# Mutating an antibody Fv against archaeal SepF

The starting design was an antibody Fv set against the archaeal cell division protein SepF. None of these binders was made or assayed, so every structure and binding effect is a prediction.

Target sequence: MFGFFSRKKEEENEKENKEKETEEFQRENKEIIALSVSSKEDLKEALDEFKKGIPTLIGLQGFKKNGLGTTKSLVEELLSFTKKRRGNILGVGKDYLLLTPEHYTLRVQEF

Starting design: VH: EVQLQESGPSLVKPSQTLSLTCSVTGDSVTDDSWSWIRKFPGNKLEYMGYIDVDGHTFYHPSLKSRISITRDTSKNQYYLQLNSVTTEDTATYYCASSSKLVWGAGTTVTVSS VL: DIVLTQSPATLSVTPGDSVSLSCRASQSVSFSLHWYQQKSHESPRLLIKYATFLASGIPSRFSGSGSGTDFTLSINSVETEDFGMYFCQQDYQKTETFGGGTKLEIK

Co-folded model of the target and the binder:
């Protein structure tokens, strides 16, 4: 669901930005994408968004439930993928992973 | 199975530029982030920097005025240049894959008159 | 820079002993901590990646544990080929850093 909205939003933002560039000054629209990964296609979609330089929050419950592999094997694949692009991964609770692109600094502060 | 091999001079004079080559086999130089790391006498390791899949570089702040990392996709190689070397740059130099965590065998460079 | 402190500096054991090597980070590196073995004049050999993942081709007597700041490499029943230098690496930050190493030697 979330990945679907991100693609549509990207197309709409491109059209909107062209219109606004001629009329007013506005801040660049930035995105963070949240996806539940319940299939191999969902995983590919999440990785494709990350490759675009978009911070990506991945929900893991569907992955575990649908037998796509172990959580450990998924994390290992994501670590290799993100390191090629000098990104980072942060666990958020038990059920989420946050993938950050290279141009983001990941700071973890105690609560 | 990625393999990396360093090559270059074993002796460099102070104030000259150290130039090293890393030859990569078993992977494309455009398909990973590639690092240079050196080990000083006394076994201390220092991370020098990387070049990533998009050709973007990062250099350790202590070296940023002297270091350059580049790549040649047609030769499947990447390179280290370190300018204005001193005897403090005497070390064994390694190239490494960042995602696979595989290192070359290393090449020892002595900086001496 | 994140400082990685390894202890002990030297560990003398008899083959068959089980040992634990420590790597402590000066601030959290999450799971981005890797363990290597290096013998004289050889490339470092990856043992454990991301704190707990056994590298391909590495015997199961090697294992890793920990996260954040405190990490352990364990060798169950040391074999003669296991003697050598062991070091940890963090790549949580772009300024990657390395531990000073633990020398595993025969008693």
């Amino acid at each position: 669901m979330f990945g679907f909205f991100s693609r549509k939003k990207e197309e709409e933002n491109e059209k909107e930005n062209k219109e606004k560039e001629t009329e007013e000054f506005q801040r660049e629209n930035k995105e963070i994408i949240a996806l539940s990964v319940s299939s191999k296609e969902d995983l590919k979609e999440a990785l494709d968004e990350f490759k675009k330089g978009i911070p990506t929050l991945i929900g893991l419950q569907g992955f575990k439930k649908n037998g796509l592999g172990t959580t450990k094997s998924l994390v290992e694949e994501l670590l290799s993928f993100t390191k090629k692009r000098r990104g980072n991964i942060l666990g958020v609770g038990k059920d989420y992973l946050l993938l950050t692109p290279e141009h983001y600094t990941l700071r973890v502060q105690e609560f | 199975e990625v393999q990396l091999q360093e090559s270059g001079p074993s002796l460099v004079k102070p104030s000259q530029t150290l130039s090293l080559t890393c030859s990569v086999t078993g992977d494309s130089v455009t398909d990973d982030s590639w690092s240079w790391i050196r080990k000083f006498p006394g076994n201390k390791l220092e991370y020098m920097g990387y070049i990533d899949v998009d050709g973007h570089t990062f250099y350790h702040p202590s070296l940023k005025s002297r270091i350059s990392i580049t790549r040649d996709t047609s030769k499947n190689q990447y390179y280290l240049q370190l300018n204005s070397v001193t005897t403090e740059d005497t070390a064994t130099y390694y190239c490494a894959s960042s995602s696979k965590l595989v290192w070359g065998a290393g090449t020892t460079v002595t900086v001496s008159s | 820079d994140i400082v990685l402190t390894q202890s002990p500096a030297t560990l003398s054991v008899t083959p068959g002993d089980s040992v634990s090597l420590s790597c402590r980070a000066s601030q959290s590196v999450s799971f981005s901590l890797h363990w290597y073995q290096q013998k004289s004049h050889e490339s470092p050999r990856l043992l454990i990646k991301y704190a707990t993942f056994l590298a391909s081709g590495i015997p199961s007597r090697f294992s890793g544990s920990g996260s954040g700041t405190d990490f352990t490499l364990s060798i169950n029943s040391v074999e003669t080929e296991d003697f050598g230098m062991y070091f940890c690496q963090q790549d949580y930050q772009k300024t990657e850093t390395f531990g000073g190493g633990t020398k595993l030697e025969i008693k």

Binder residues are marked HC (heavy chain) or LC (light chain), and unmarked residues belong to SepF. Numbering runs sequentially along each chain and follows no antibody scheme.

SepF's Arg86 took hydrogen bonds from HC Ser33, HC Ser35, HC Tyr47 and HC Ser98, and formed a salt bridge with LC Glu96. HC Tyr50 lay against it and hydrogen-bonded to Glu102. Along a target helix, LC Asp91 paired with Lys83, LC Lys49 paired with Glu76, and LC Tyr50 covered Leu79. Like charges met where HC Asp52 approached Glu102 and HC Lys100 approached Lys84.

## 1. HC S98W, LC S30T

With HC S98W and LC S30T, predicted binding was much weaker than at the start. No reliable pose emerged. HC Ser98 had hydrogen-bonded to Arg86, whereas LC Ser30 had no steady contact, so the likelier cause was a bulky tryptophan crowding the arginine's polar surroundings.

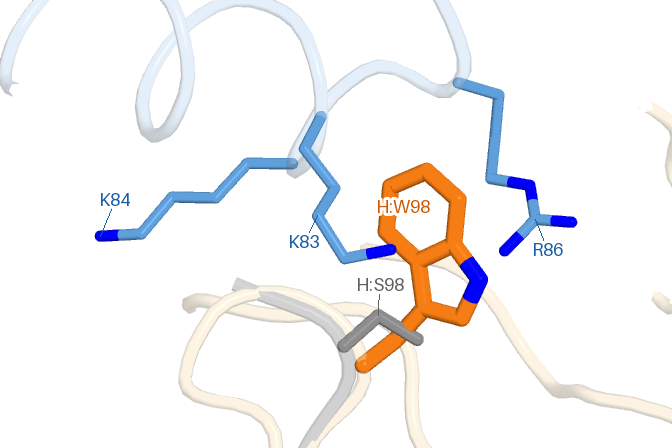
HC S98W beside Lys83, Lys84 and Arg86, with the old side chain gray, the new one orange and target residues blue. These views use one predicted model apiece and draw its polar contacts as dashes; the discussion ignores those that don't recur across predictions.

## 2. HC Y50R, HC V53A

Computed binding went down with HC Y50R and HC V53A. HC Arg50 lost the tyrosine's hydrogen bond to Glu102 and put a positive charge beside Arg86. HC Ala53 only grazed Lys84, where valine had rested against Lys84 and Arg85. Repulsion and lost packing probably outweighed a new salt bridge from HC Asp54 to Arg85.

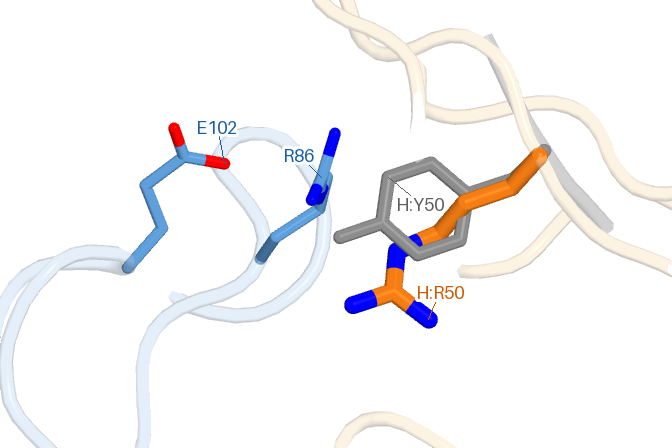
HC Y50R with target Arg86 and Glu102.

## 3. HC D31G, HC V53P, LC Y92G

HC D31G, HC V53P and LC Y92G gave stronger predicted binding, and this mutant became the running best. LC Tyr92 had only brushed Asn88, Leu106 and Val108, while glycine made a backbone hydrogen bond to Asn88. HC Pro53 kept contact with Lys84 but not Arg85, and HC position 31 stayed marginal. HC Ser33 traded its bond to Arg86 for bonds to the Lys84 backbone. The new backbone bonds may explain the gain, though no mutation was isolated.

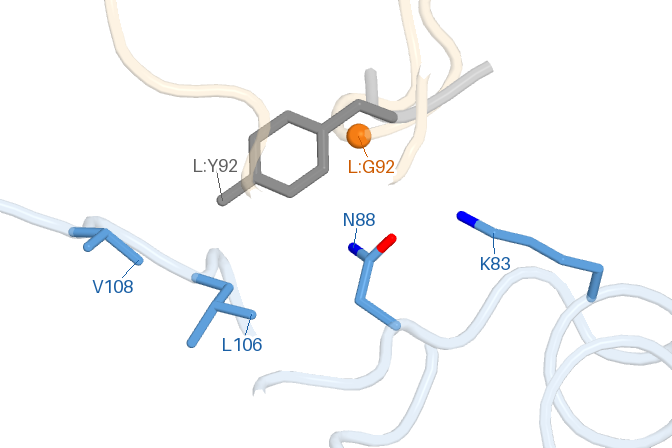
LC Y92G with target Lys83, Asn88, Leu106 and Val108.

## 4. HC Y50E, LC S28G

HC Y50E with LC S28G sent computed binding far down from the running best. The complex could not be placed reliably. Glutamate might have complemented Arg86, but it replaced a ring that lay against both Arg86 and Glu102, and it may have repelled the latter. LC S28G also removed a side chain at the Val108 contact.

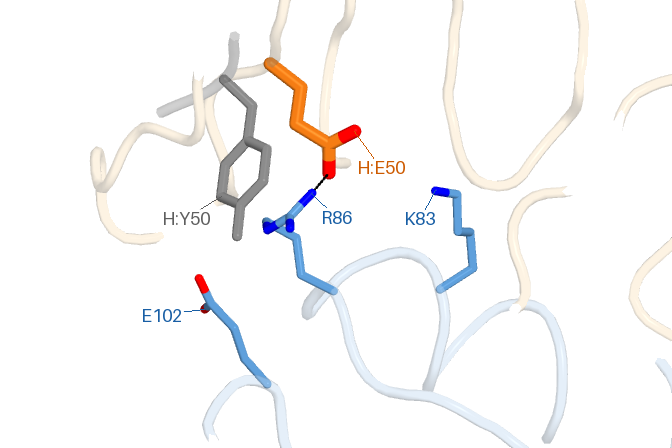
HC Y50E with target Lys83, Arg86 and Glu102.

## 5. HC D52N, HC P53I

Predicted binding grew stronger with HC D52N and HC P53I, and both were carried forward. HC Asp52 had faced the like charge of Glu102. Neutral asparagine instead hydrogen-bonded to it and to the Arg85 backbone, and touched Arg86. HC Ile53 lay against Lys84 and Arg85 and formed a backbone-to-backbone hydrogen bond with Lys84. Relief of repulsion and fuller packing plausibly both contributed.

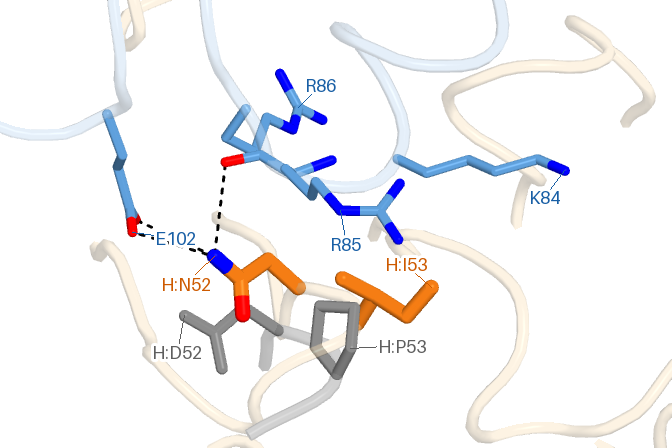
HC D52N and HC P53I with target Lys84, Arg85, Arg86 and Glu102.

## 6. HC D32I, HC S35D, LC K49Q

The mutant carrying HC D32I, HC S35D and LC K49Q had much weaker predicted binding. HC Ile32 gained packing against Lys84, and HC Asp35 turned a hydrogen bond with Arg86 into a salt bridge, but LC Gln49 lost the salt bridge to Glu76. HC Ile53 also lost its backbone bond. These trades did not clearly explain so large a drop, though burying a new carboxylate may have been costly.

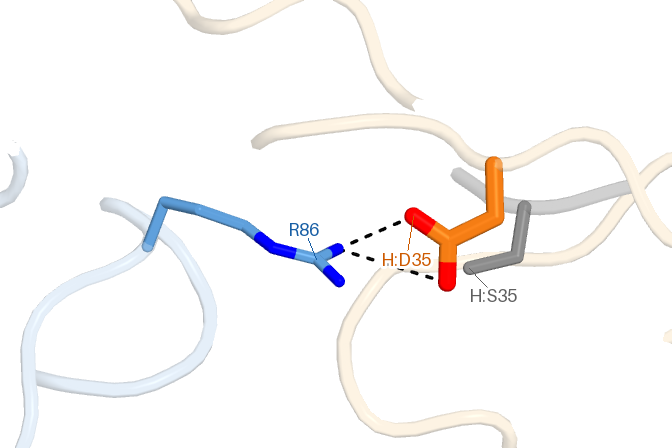
HC S35D with target Arg86.

## 7. HC S33D, LC Y50D, LC F53Y

Computed binding went down sharply for HC S33D, LC Y50D and LC F53Y, with no dependable pose. HC Ser33 had fitted against Lys84 and Arg86, LC Tyr50 against Leu79, and LC Phe53 against Lys72, Val75 and Glu76. Aspartate was probably a poor partner for hydrophobic Leu79, but the three effects could not be separated.

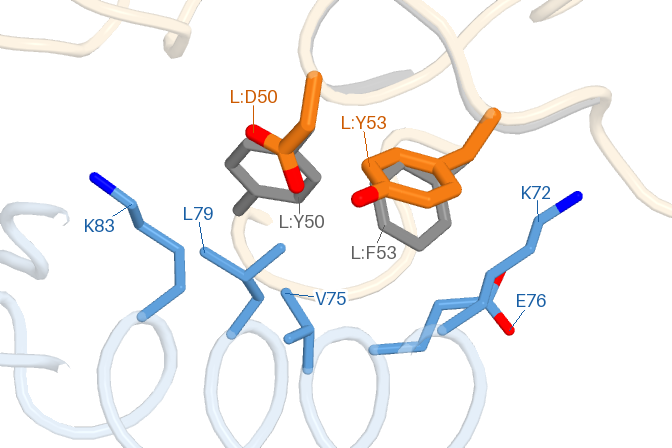
LC F53Y and LC Y50D laid onto the earlier pose, with target Lys72, Val75, Glu76, Leu79 and Lys83.

## 8. HC Y50F, HC I53H, LC K49N

HC Y50F, HC I53H and LC K49N left predicted binding about the same and were not kept. The Fv, however, sat differently. HC Phe50, lacking the hydroxyl suited to Glu102, only skimmed Arg85. HC His53 left Lys84 and Arg85 for Glu31, Lys52 and Ile54, and LC Asn49 bonded to Lys44 instead of Glu76. The tie therefore said little about tolerance at the original site.

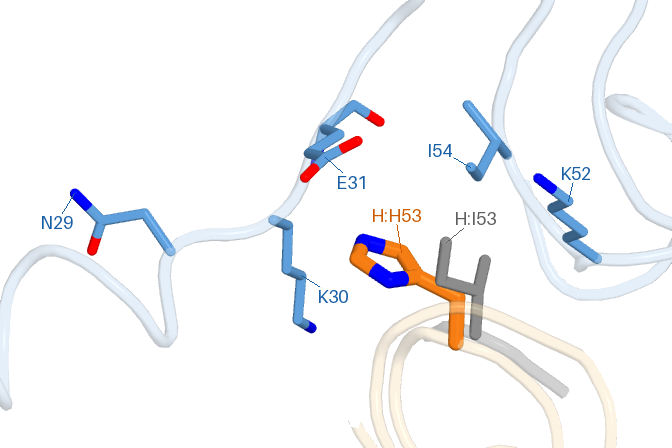
HC I53H with target Glu31, Lys52 and Ile54, the old binder laid onto the new pose.

## 9. HC D32F, LC F53L, LC G92N

Predicted binding was far weaker after HC D32F, LC F53L and LC G92N, and the pose was uncertain. HC Asp32 and LC Gly92 had made little contact in the running best, whereas LC Phe53 had spanned Lys72, Val75 and Glu76. Losing that flat ring was one possible cause, and added bulk near Lys84 was another.

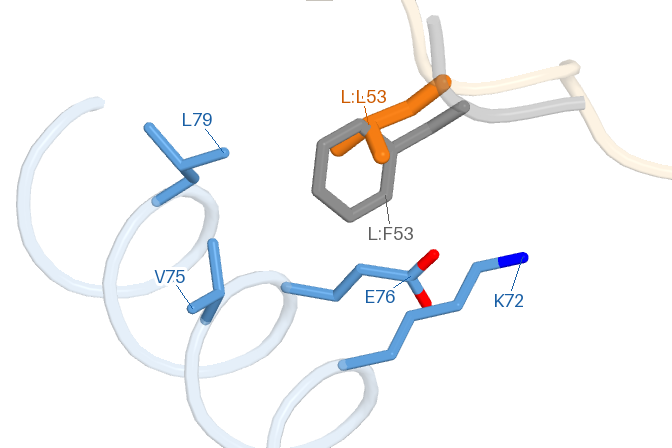
LC F53L with target Lys72, Val75, Glu76 and Leu79.

## 10. HC S33I, LC F53L

Pairing HC S33I with LC F53L also drove computed binding far down and left no trustworthy pose. The recurrence of LC F53L cast suspicion on it without proving the case. Isoleucine also removed the HC Ser33 hydroxyl near Arg86 and may have been too large for that spot.

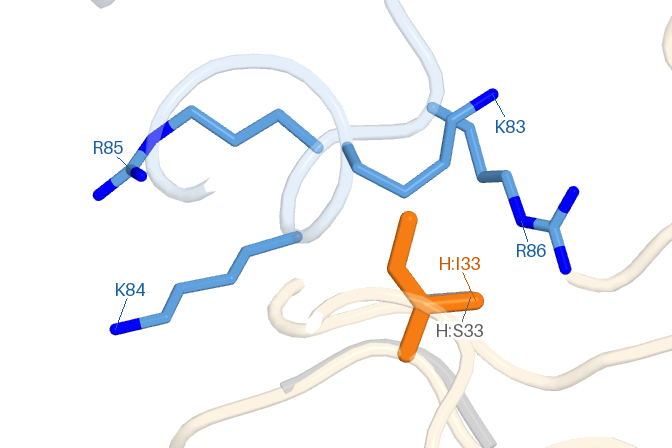
HC S33I laid onto the earlier pose, with target Lys83, Lys84, Arg85 and Arg86.

## 11. LC S30A, LC G92I

Computed binding went up with LC S30A and LC G92I, making this the running best. LC Gly92 had by then only grazed Asn88, while isoleucine made the backbone hydrogen bond and rested against Leu106. LC Ala30 stayed peripheral, near Leu90 and Val108. The hydrophobic contact seemed the likelier contributor, although HC Tyr50 and HC His56 also settled against Glu102.

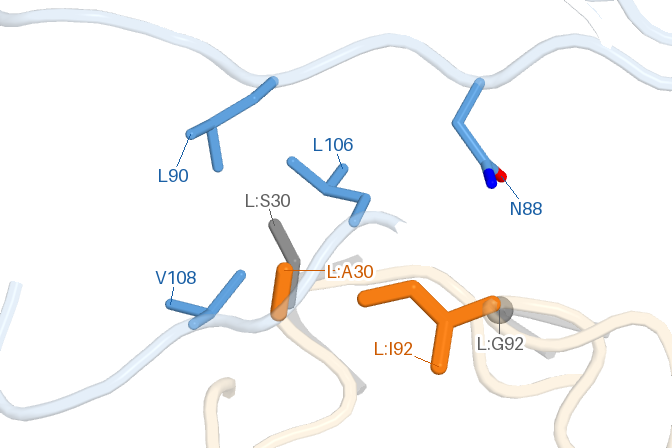
LC G92I and LC S30A with target Asn88, Leu90, Leu106 and Val108.

## 12. HC H56F, LC Y50K

HC H56F and LC Y50K made predicted binding weaker. HC His56 had touched and hydrogen-bonded to Glu102, which nonpolar phenylalanine scarcely reached. LC Lys50 still met Leu79, though probably less favorably than an aromatic ring, and LC Phe53 lost contact with Glu76.

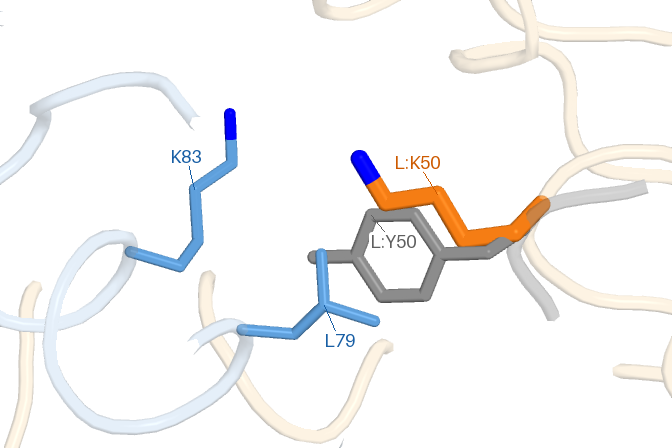
LC Y50K with target Leu79 and Lys83.

## 13. HC S33Q, LC A30I

With HC S33Q and LC A30I, computed binding went down steeply. The Fv moved to another pose, where HC Gln33 brushed Lys51 and Lys52 instead of fitting against Lys84 and Arg86, and LC Ile30 met Glu77. One or both larger side chains may not have fitted the original arrangement.

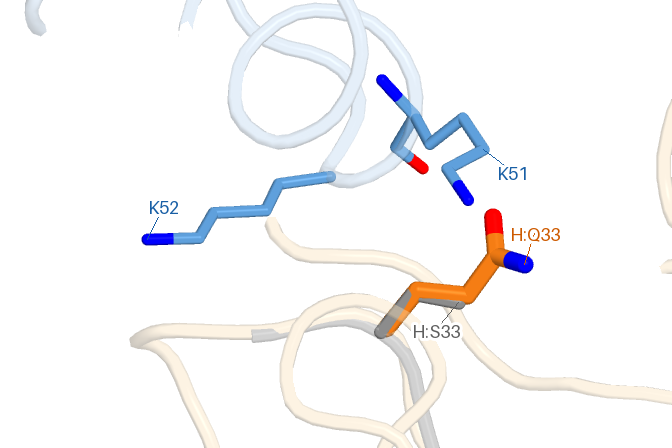
HC S33Q with target Lys51 and Lys52, the old binder laid onto the new pose.

## 14. LC S32N, LC D91T, LC I92L

The combination of LC S32N, LC D91T and LC I92L had weaker predicted binding. LC Leu92 preserved isoleucine's contacts, and LC Asn32 gained a hydrogen bond to Lys83. LC Thr91 kept the backbone bond to Lys83 but lost the salt bridge, suggesting that neutral partners did not make up for the charge pair.

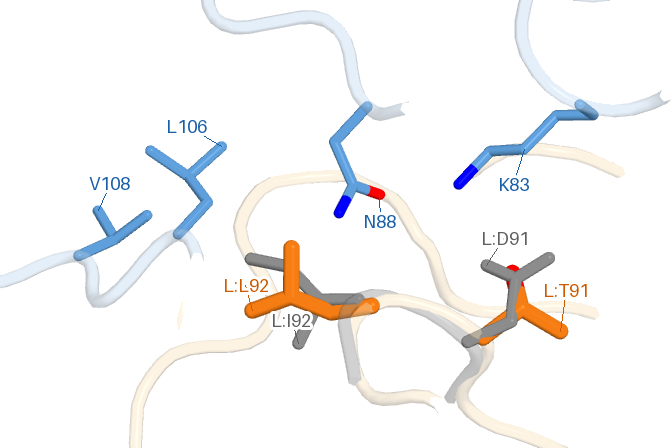
LC I92L and LC D91T with target Lys83, Asn88, Leu106 and Val108.

## 15. LC S32N, LC K94R

After LC S32N and LC K94R, computed binding was essentially unchanged, and the running best stood. LC Asn32 hydrogen-bonded to Asn88, which serine had hardly reached. LC Arg94 gave up lysine's packing against Glu102 and its bond to that residue's backbone. The gain and loss may have cancelled.

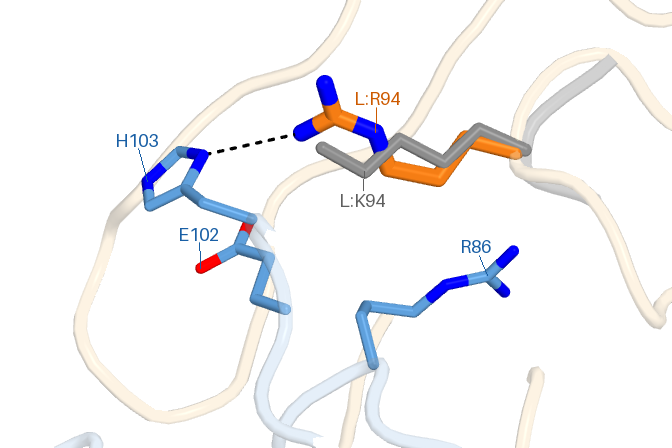
LC K94R with target Arg86, Glu102 and His103.

## The best design and what SepF wants

Mutant 11 was the overall best, with a confidently modelled interface and much stronger predicted binding than the start. Its net mutations were HC D31G, HC D52N, HC V53I, LC S30A and LC Y92I.

Final design: VH: EVQLQESGPSLVKPSQTLSLTCSVTGDSVTGDSWSWIRKFPGNKLEYMGYINIDGHTFYHPSLKSRISITRDTSKNQYYLQLNSVTTEDTATYYCASSSKLVWGAGTTVTVSS VL: DIVLTQSPATLSVTPGDSVSLSCRASQSVAFSLHWYQQKSHESPRLLIKYATFLASGIPSRFSGSGSGTDFTLSINSVETEDFGMYFCQQDIQKTETFGGGTKLEIK

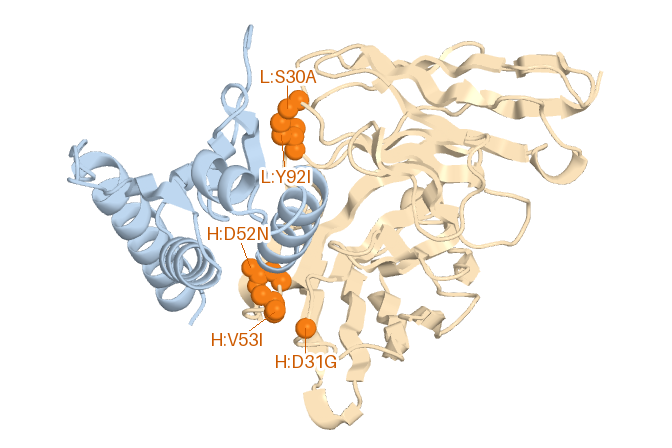
The final complex, with SepF pale blue, the Fv pale orange and side chains that differ from the start as orange spheres.

The predictions favored small polar side chains around Arg86, at HC Ser33 and HC Ser98, with LC Glu96 as the countercharge. Glu102 was best served by hydrogen-bond donors: HC Tyr50, HC Asn52, HC His56 and LC Lys94. Aliphatic side chains suited HC position 53, against Lys84 and Arg85, and LC position 92, against Leu106, with both also bonding through their backbones. Along the helix, the favored design kept LC Asp91 on Lys83 and the rings of LC Tyr50 and LC Phe53 on Leu79 and Glu76.

The predictions disfavored mutants that enlarged HC Ser33 or HC Ser98, put either charge at HC position 50, removed those light-chain rings or gave up the Lys83 salt bridge. Because mutations always came in groups, each single-position preference remained an inference.